Engineer: This site on hydroxymethylglutaryl-CoA lyase YngG mixes aromatic and aliphatic side chains with charged ones. How does a 66-residue minibinder cover the greasy parts while accommodating the charges?

The target sequence: MKLLLPKKVTFTELFARDGLQNETAFFPTDAKIYFINKASELGFQCVEVTNFAHPKNMPQFRDAEEVLKRITRRPGVVYKCYGMSDKAFERAVKAKEEGYGPDVLAFTFSMTESHSKRNAGRTHEEYWRQIPHWIEMAHSVGIKVDFAMAGVFGCPIEGPVPLNRPLEILERALEMGVDSATPCDTTGEASPNRVFEFYTRLREKFPNADVHVAHFHDSRGMAMANYLTAVYAGVTHIETSLGQLGGQPAFIMDGVPGIGTGTNYCPSDIVGNGSTEDALVMLDEMGIDVGVDIDAVLELGRVLEWSLGKELRPYTTKTGRIPKGPTAWQATPPYRRGWWAYPTVSQAHTSKVVEDRRFGEEKQIAEVKRREFANLQEAK

The starting binder: SVREILDEVERQLDEGDGDEEQAEDIINLLFDLLDKNPEFAPRFERLIRRAFDLLKRFTREREARE

Folding the sequences together gives this model.
Amino acid sequence: MKLLLPKKVTFTELFARDGLQNETAFFPTDAKIYFINKASELGFQCVEVTNFAHPKNMPQFRDAEEVLKRITRRPGVVYKCYGMSDKAFERAVKAKEEGYGPDVLAFTFSMTESHSKRNAGRTHEEYWRQIPHWIEMAHSVGIKVDFAMAGVFGCPIEGPVPLNRPLEILERALEMGVDSATPCDTTGEASPNRVFEFYTRLREKFPNADVHVAHFHDSRGMAMANYLTAVYAGVTHIETSLGQLGGQPAFIMDGVPGIGTGTNYCPSDIVGNGSTEDALVMLDEMGIDVGVDIDAVLELGRVLEWSLGKELRPYTTKTGRIPKGPTAWQATPPYRRGWWAYPTVSQAHTSKVVEDRRFGEEKQIAEVKRREFANLQEAK
Amino acid sequence: SVREILDEVERQLDEGDGDEEQAEDIINLLFDLLDKNPEFAPRFERLIRRAFDLLKRFTREREARE
């Protein structure tokens, strides 16, 4: 069998919605706008912007309308929001009527009844009754509706999900008039062999529907392999998150959304969507046109680490792209964290003094600053 | 001037006074200036890290009171 690579893969950047959904601290509005505007400028085909969840339930998105009003929209970029209630759809419709609405409104639909009840507080029957109304509302103002399929590769409550169930559920949603769908590896259970089978079956059954999208969580470290396998199966649009943020789905428990999929399934502090940074570098190295300014995305990933005050898991934020000419590897101490390194200057990790600065020695900090000045003088 | 604004931001961060709203205002100001003033990038890194650390501290303190 001959493996065919597509000429181009396009990306949805998930950070500002999916990525932030599980962050406990409020991410300030101007910071959200900065990242959304940068994603728009850098070549992402779609950007997830916000969630119309009630502010009491999701305080992270209490600024949804303000963000939508203030972002700078780029022609050809799709701006997608989430909403899972009558009220969320009403807010999206009002925003569209007032000129700042989303292009696409997505809602989550779980592949199992048990997860549907925990994720949305609804049975499948309640969802099926509501979906036509939501489609009618959205379409009345030109908002497209995306069917976000949660738990395609497994349920955090029931375990394995038969392959036919997502396909049957999707068929019904398409018949009701959803404009697109996003099959999601919500639990991080996908493996490459299952990914290949699923996307092969998906294309066979729905060759012309806008459903051939790869969305993987990296809960077990398989997201890059799964993206690659999805691309080999003919997928040309993938969803990734800057900094590998997000991942563990929120669901309602005891009347409070934002609680993870369950205490025994995944550690909530290590899950994530697949990395935007690492996926871009991988696919570009394979000769695929990614359409995105990769170097600018790597810089954006560093700004995100500054903002969160922690080292994030994407490798290429730290290691950079693959050098293509003669490169002398410096015999230097290993890099530890971006916080203590020069922001964009690789030379920051060339001395013991820089490493020891992390332990609060004022004399060592003064020596590092003196060395930085000396290096600038030599480079002249 | 941007330098004077960043000097004042640093002074406020050194004091560490205020609440979540004041920390959010500092972050909002830094990000508004960041996009317009890329030549100050090294200074923005340090100030953004500190401002978010302050916001996280105030959030934890409020949640502990609740």

Analyst: It presents its second and third helices to the site. Every structure and outcome here is a computational prediction, with no assay behind it.

Engineer: Binder Asp35 rests against target Tyr34 and forms a salt bridge with Lys38. Is D35Y an upgrade or a downgrade?

Analyst: A large predicted upgrade, and it is carried forward. The tyrosine lies against target Tyr34, Asn37, Lys38 and Glu41, hydrogen bonding to the last. That broader coverage probably outweighs the lost salt bridge.

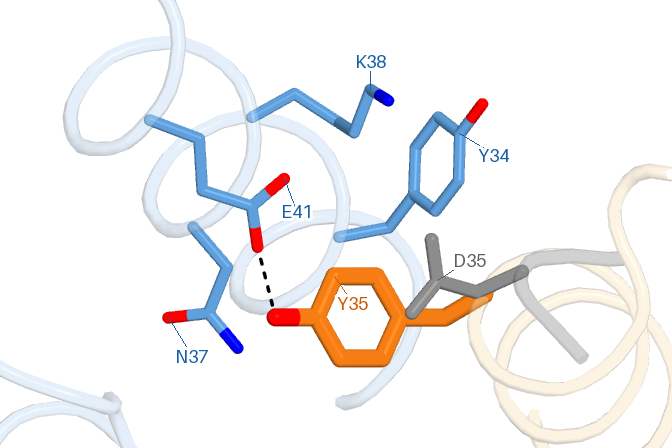
D35Y, with the old side chain gray, the new one orange, and target Tyr34, Asn37, Lys38 and Glu41 blue. Only one of the repeated predictions is pictured each time, with dashes for its possible hydrogen bonds; some don't hold up in repeat predictions, and the text doesn't count them.

Engineer: Binder Phe31 sits among target Asp30, Ala31, Tyr34, Phe35 and Val303. Which way does F31M shift affinity?

Analyst: Sharply downward in the prediction, with no reliable placement of the binder. Flexible methionine presumably cannot fill this hydrophobic patch as a flat ring does.

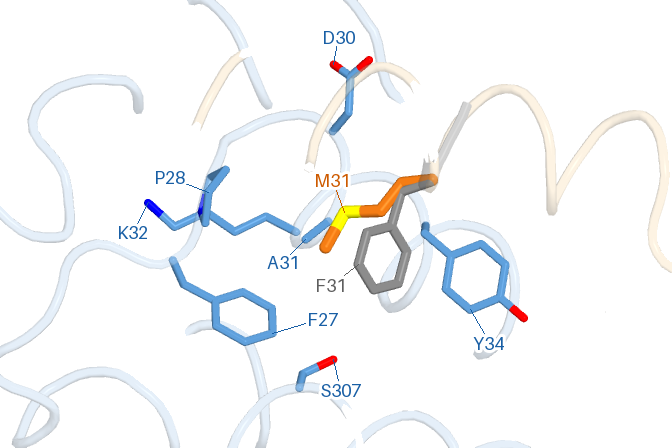
F31M overlaid on the earlier pose, near target Asp30, Ala31 and Tyr34.

Engineer: Binder Arg49, on the third helix, touches target Trp306. With F31I and R49F together, does binding go down?

Analyst: Yes, predicted binding falls steeply, and the binding mode is uncertain. Losing the Phe31 ring is a plausible cause, but this mutant cannot separate the substitutions.

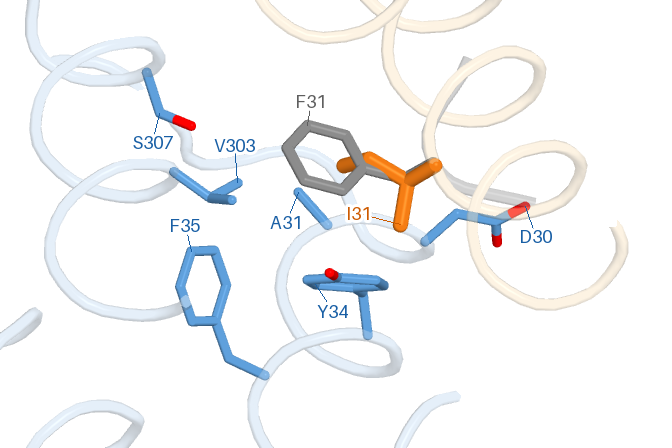
F31I overlaid on the earlier pose, near target Tyr34, Phe35 and Val303.

Engineer: Binder Phe52 contacts target Phe27, Pro28 and Ser307. What follows from F52K combined with R49W, beside target Trp306?

Analyst: Modelled binding becomes much weaker, and no dependable pose emerges. Burying a lysine charge against nonpolar rings could be costly, though the bulky tryptophan may contribute.

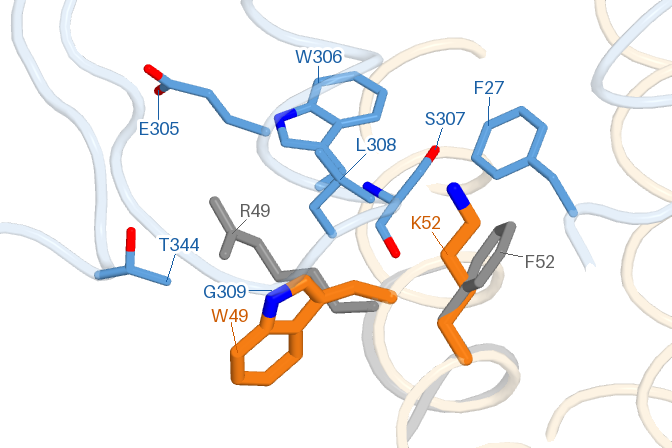
F52K and R49W overlaid on the earlier pose, near target Phe27, Trp306 and Ser307.

Engineer: Binder Glu24 touches target Phe26 and Pro28 and pairs with Arg62. Does E24R with F31I improve, impair or maintain binding?

Analyst: It is expected to impair it severely, and the contacts cannot be assigned. Arginine may repel target Arg62, while the binder again loses the Phe31 ring.

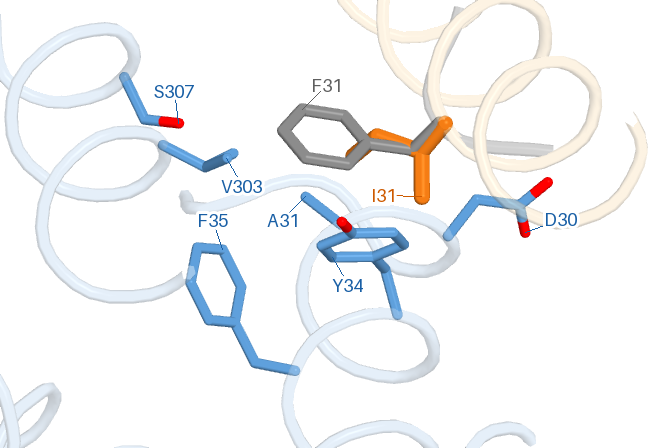
F31I from this mutant overlaid on the earlier pose, near target Ala31, Tyr34 and Phe35.

Engineer: In the best design so far, binder Asp32 lies near target Asp30, another negative charge. Does D32R outperform that design?

Analyst: Yes, it is predicted to bind better, and it joins Tyr35. Arg32 leans on target Asp30 and forms a salt bridge with it. Turning repulsion into attraction apparently outweighs having the positive target Arg70 nearby.

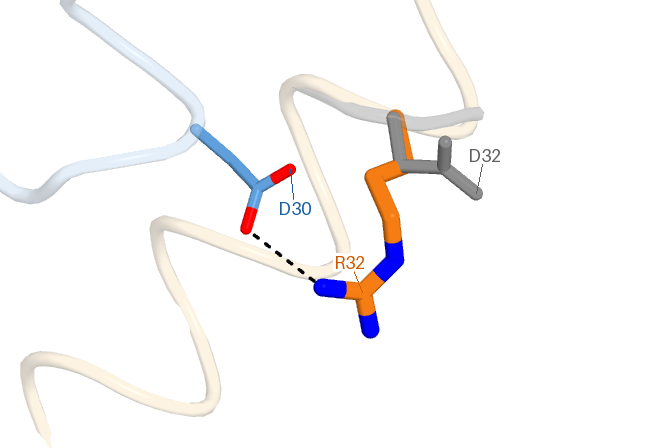
D32R beside target Asp30.

Engineer: Binder Glu45, on the third helix, lies against target Trp306. Is E45D an upgrade or a downgrade?

Analyst: A large computed downgrade. The shorter aspartate keeps both the charge and the Trp306 contact, but the binder shifts. The contacts alone do not explain the loss.

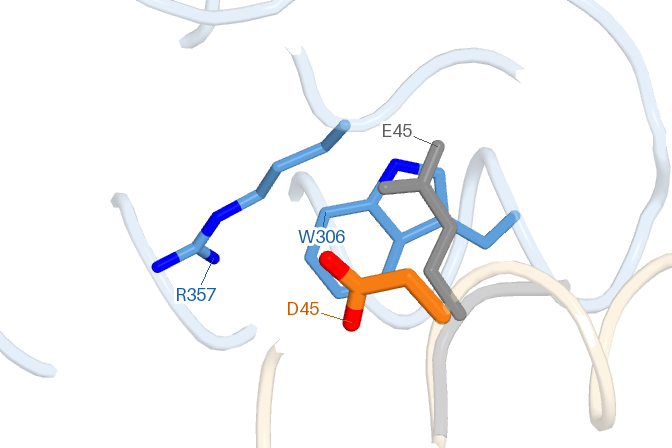
E45D with target Trp306 and Arg357.

Engineer: Binder Arg32 pairs with target Asp30. In which direction does R32Y move affinity?

Analyst: Far downward, by prediction. The tyrosine finds no lasting partner and the pose changes. Losing the salt bridge probably accounts for part of the drop.

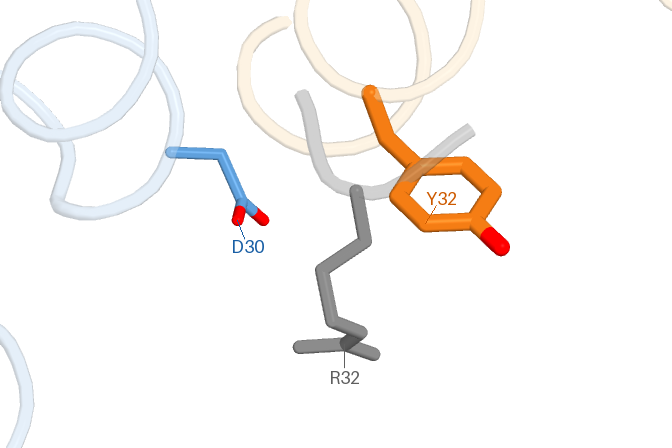
R32Y beside target Asp30.

Engineer: Binder Tyr35 covers target Tyr34, Asn37, Lys38 and Glu41, while binder Asp53, on the third helix, has no consistent target contact. After Y35D and D53H, does binding drop?

Analyst: No, predicted binding rises instead, and both substitutions are kept alongside Arg32. Asp35 again touches target Tyr34 and pairs with Lys38, while His53 has no regular partner. These contacts do not explain the gain, especially as tyrosine was favored earlier, and neither substitution can be credited alone.

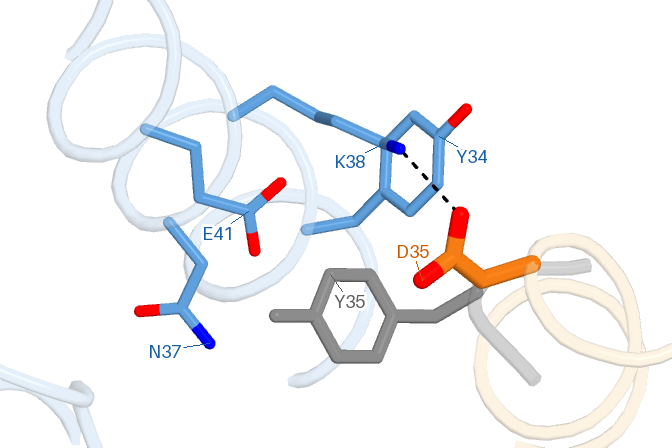
Y35D with target Tyr34, Asn37, Lys38 and Glu41.

Engineer: Binder Gly16 sits in a loop without sustained target contact. What consequence does G16I have?

Analyst: Essentially none for computed binding, so glycine stays. Isoleucine does not engage the target either, which is probably why.

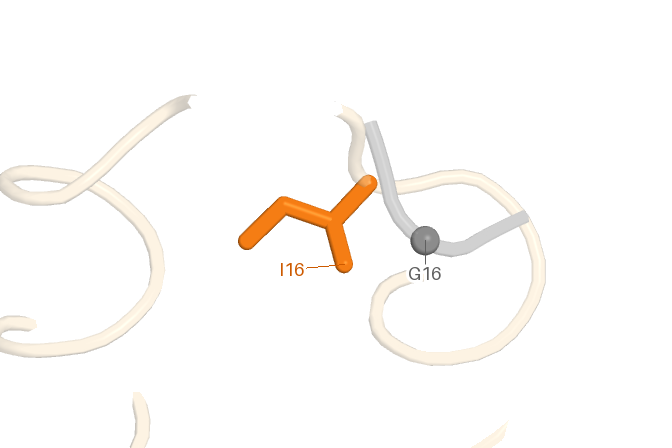
G16I, with no target residue close enough to draw.

Engineer: Binder Glu45 meets target Trp306, and binder Phe52 meets target Phe27, Pro28 and Ser307. Do E45L and F52H together improve, impair or maintain binding?

Analyst: They are predicted to impair it greatly. In a shifted pose, Leu45 touches target Val303 and Trp306. His52 contacts target Leu308 and hydrogen bonds to the Ser307 backbone, but leaves Phe27 and Pro28. Binder Phe31 and Ile48 lose target Val303 and Trp306, respectively. The new contacts seemingly cannot repay that hydrophobic packing.

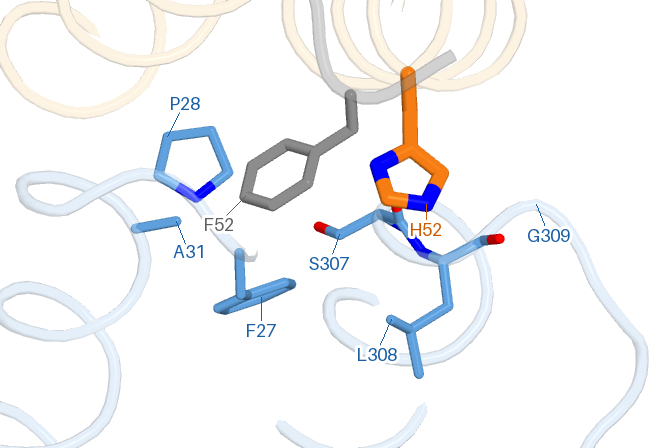
F52H with target Phe27, Pro28, Ser307 and Leu308.

Engineer: Binder Asn28 hydrogen bonds to the backbone of target Thr29 and Asp30. Does N28S with E45K, beside target Trp306, outperform the best design so far?

Analyst: No, it underperforms badly in the prediction. Ser28 hydrogen bonds to target Asp30 and Lys45 still touches target Trp306, but the backbone bonds disappear, and binder Phe31 and Arg32 no longer press against Asp30. Serine may be too short, although the charge reversal could also matter.

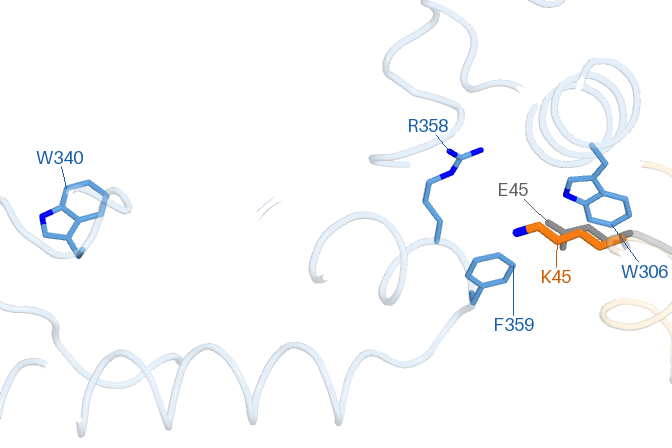
E45K with target Trp306, Trp340, Arg358 and Phe359.

Engineer: Binder Arg49 rests on target Trp306, and binder Lys56 hydrogen bonds to the backbone of target Leu308. Is R49D with K56R an upgrade or a downgrade?

Analyst: A large predicted downgrade, without a trustworthy pose. Aspartate is probably a poor partner for an electron-rich tryptophan ring, but K56R may share responsibility.

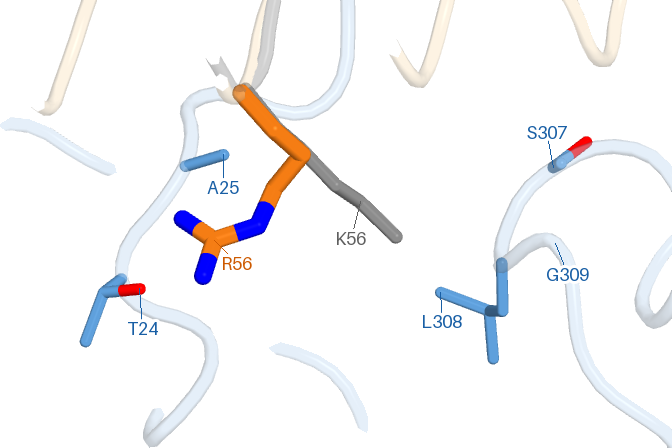
K56R overlaid on the earlier pose, near target Ser307, Leu308 and Gly309.

Engineer: F31V and F52T replace the binder rings facing target Tyr34 and Phe27, respectively. Which way does affinity move?

Analyst: Steeply downward, as modelled, with no convincing placement. Small branched side chains would likely leave both patches underfilled.

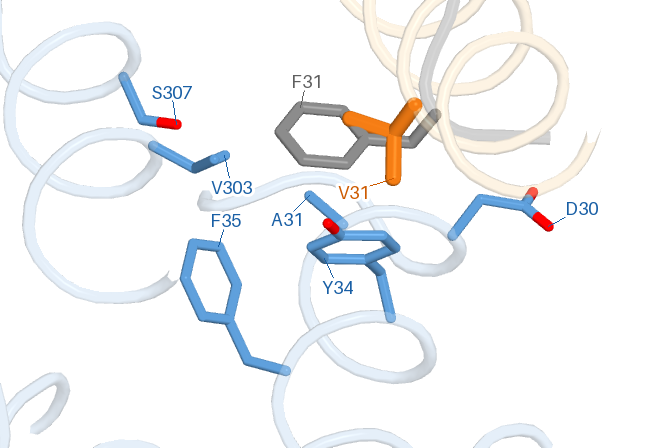
F31V overlaid on the earlier pose, near target Tyr34, Phe35 and Val303.

Engineer: Binder Glu45 touches only target Trp306. Does binding go down after E45W?

Analyst: No, predicted binding stays about level, so glutamate remains. The binder shifts, and Trp45 reaches target Tyr34, Val303, Trp306 and Val345, with a backbone hydrogen bond to Trp306. Binder Thr59 gains target Ala25, but binder Phe31 and Ile48 lose target Val303 and Trp306. Gains and losses may cancel.

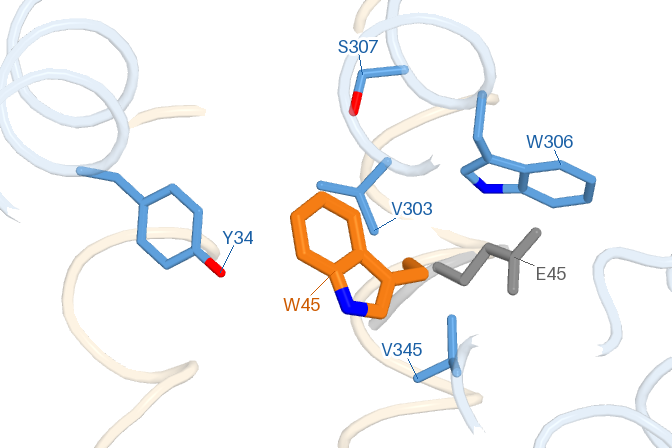
E45W, with the old binder overlaid on the new pose, near target Tyr34, Val303, Trp306 and Val345.

Engineer: Which design ranks highest overall?

Analyst: The one carrying D32R and D53H, with position 35 back to aspartate. It is predicted to bind far better than the start, through a confidently modelled interface.

Its sequence: SVREILDEVERQLDEGDGDEEQAEDIINLLFRLLDKNPEFAPRFERLIRRAFHLLKRFTREREARE

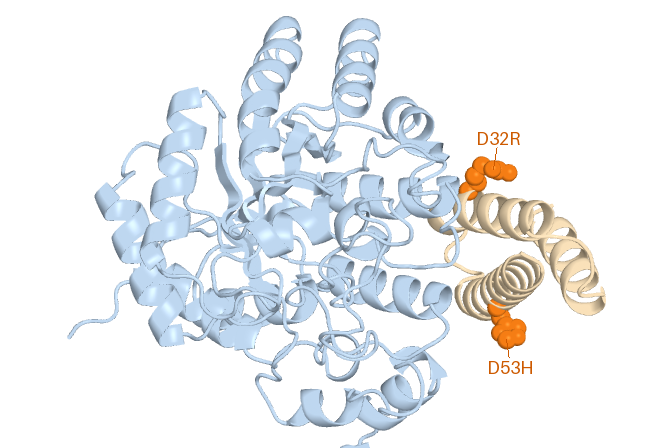
The final complex, with the target pale blue, the binder pale orange, and side chains differing from the start as orange spheres.

Engineer: What does this target want from a binder?

Analyst: The predictions favor phenylalanine at binder position 31, against target Tyr34, Phe35 and Val303, and arginine at 32, opposite target Asp30. They also appear to favor binder Phe52 for hydrophobic packing, Arg49 along target Trp306, Glu24 opposite target Arg62, and Asn28 and Lys56 for bonds to the target backbone, although those five change only in double mutants.

Binder position 35 can take tyrosine or aspartate, and 45 glutamate or tryptophan. The predictions argue against aspartate at 45, aspartate or tyrosine at 32, aliphatic side chains at 31 and, less certainly, polar ones at 52. Extra contacts seem to offer little when they displace existing hydrophobic packing.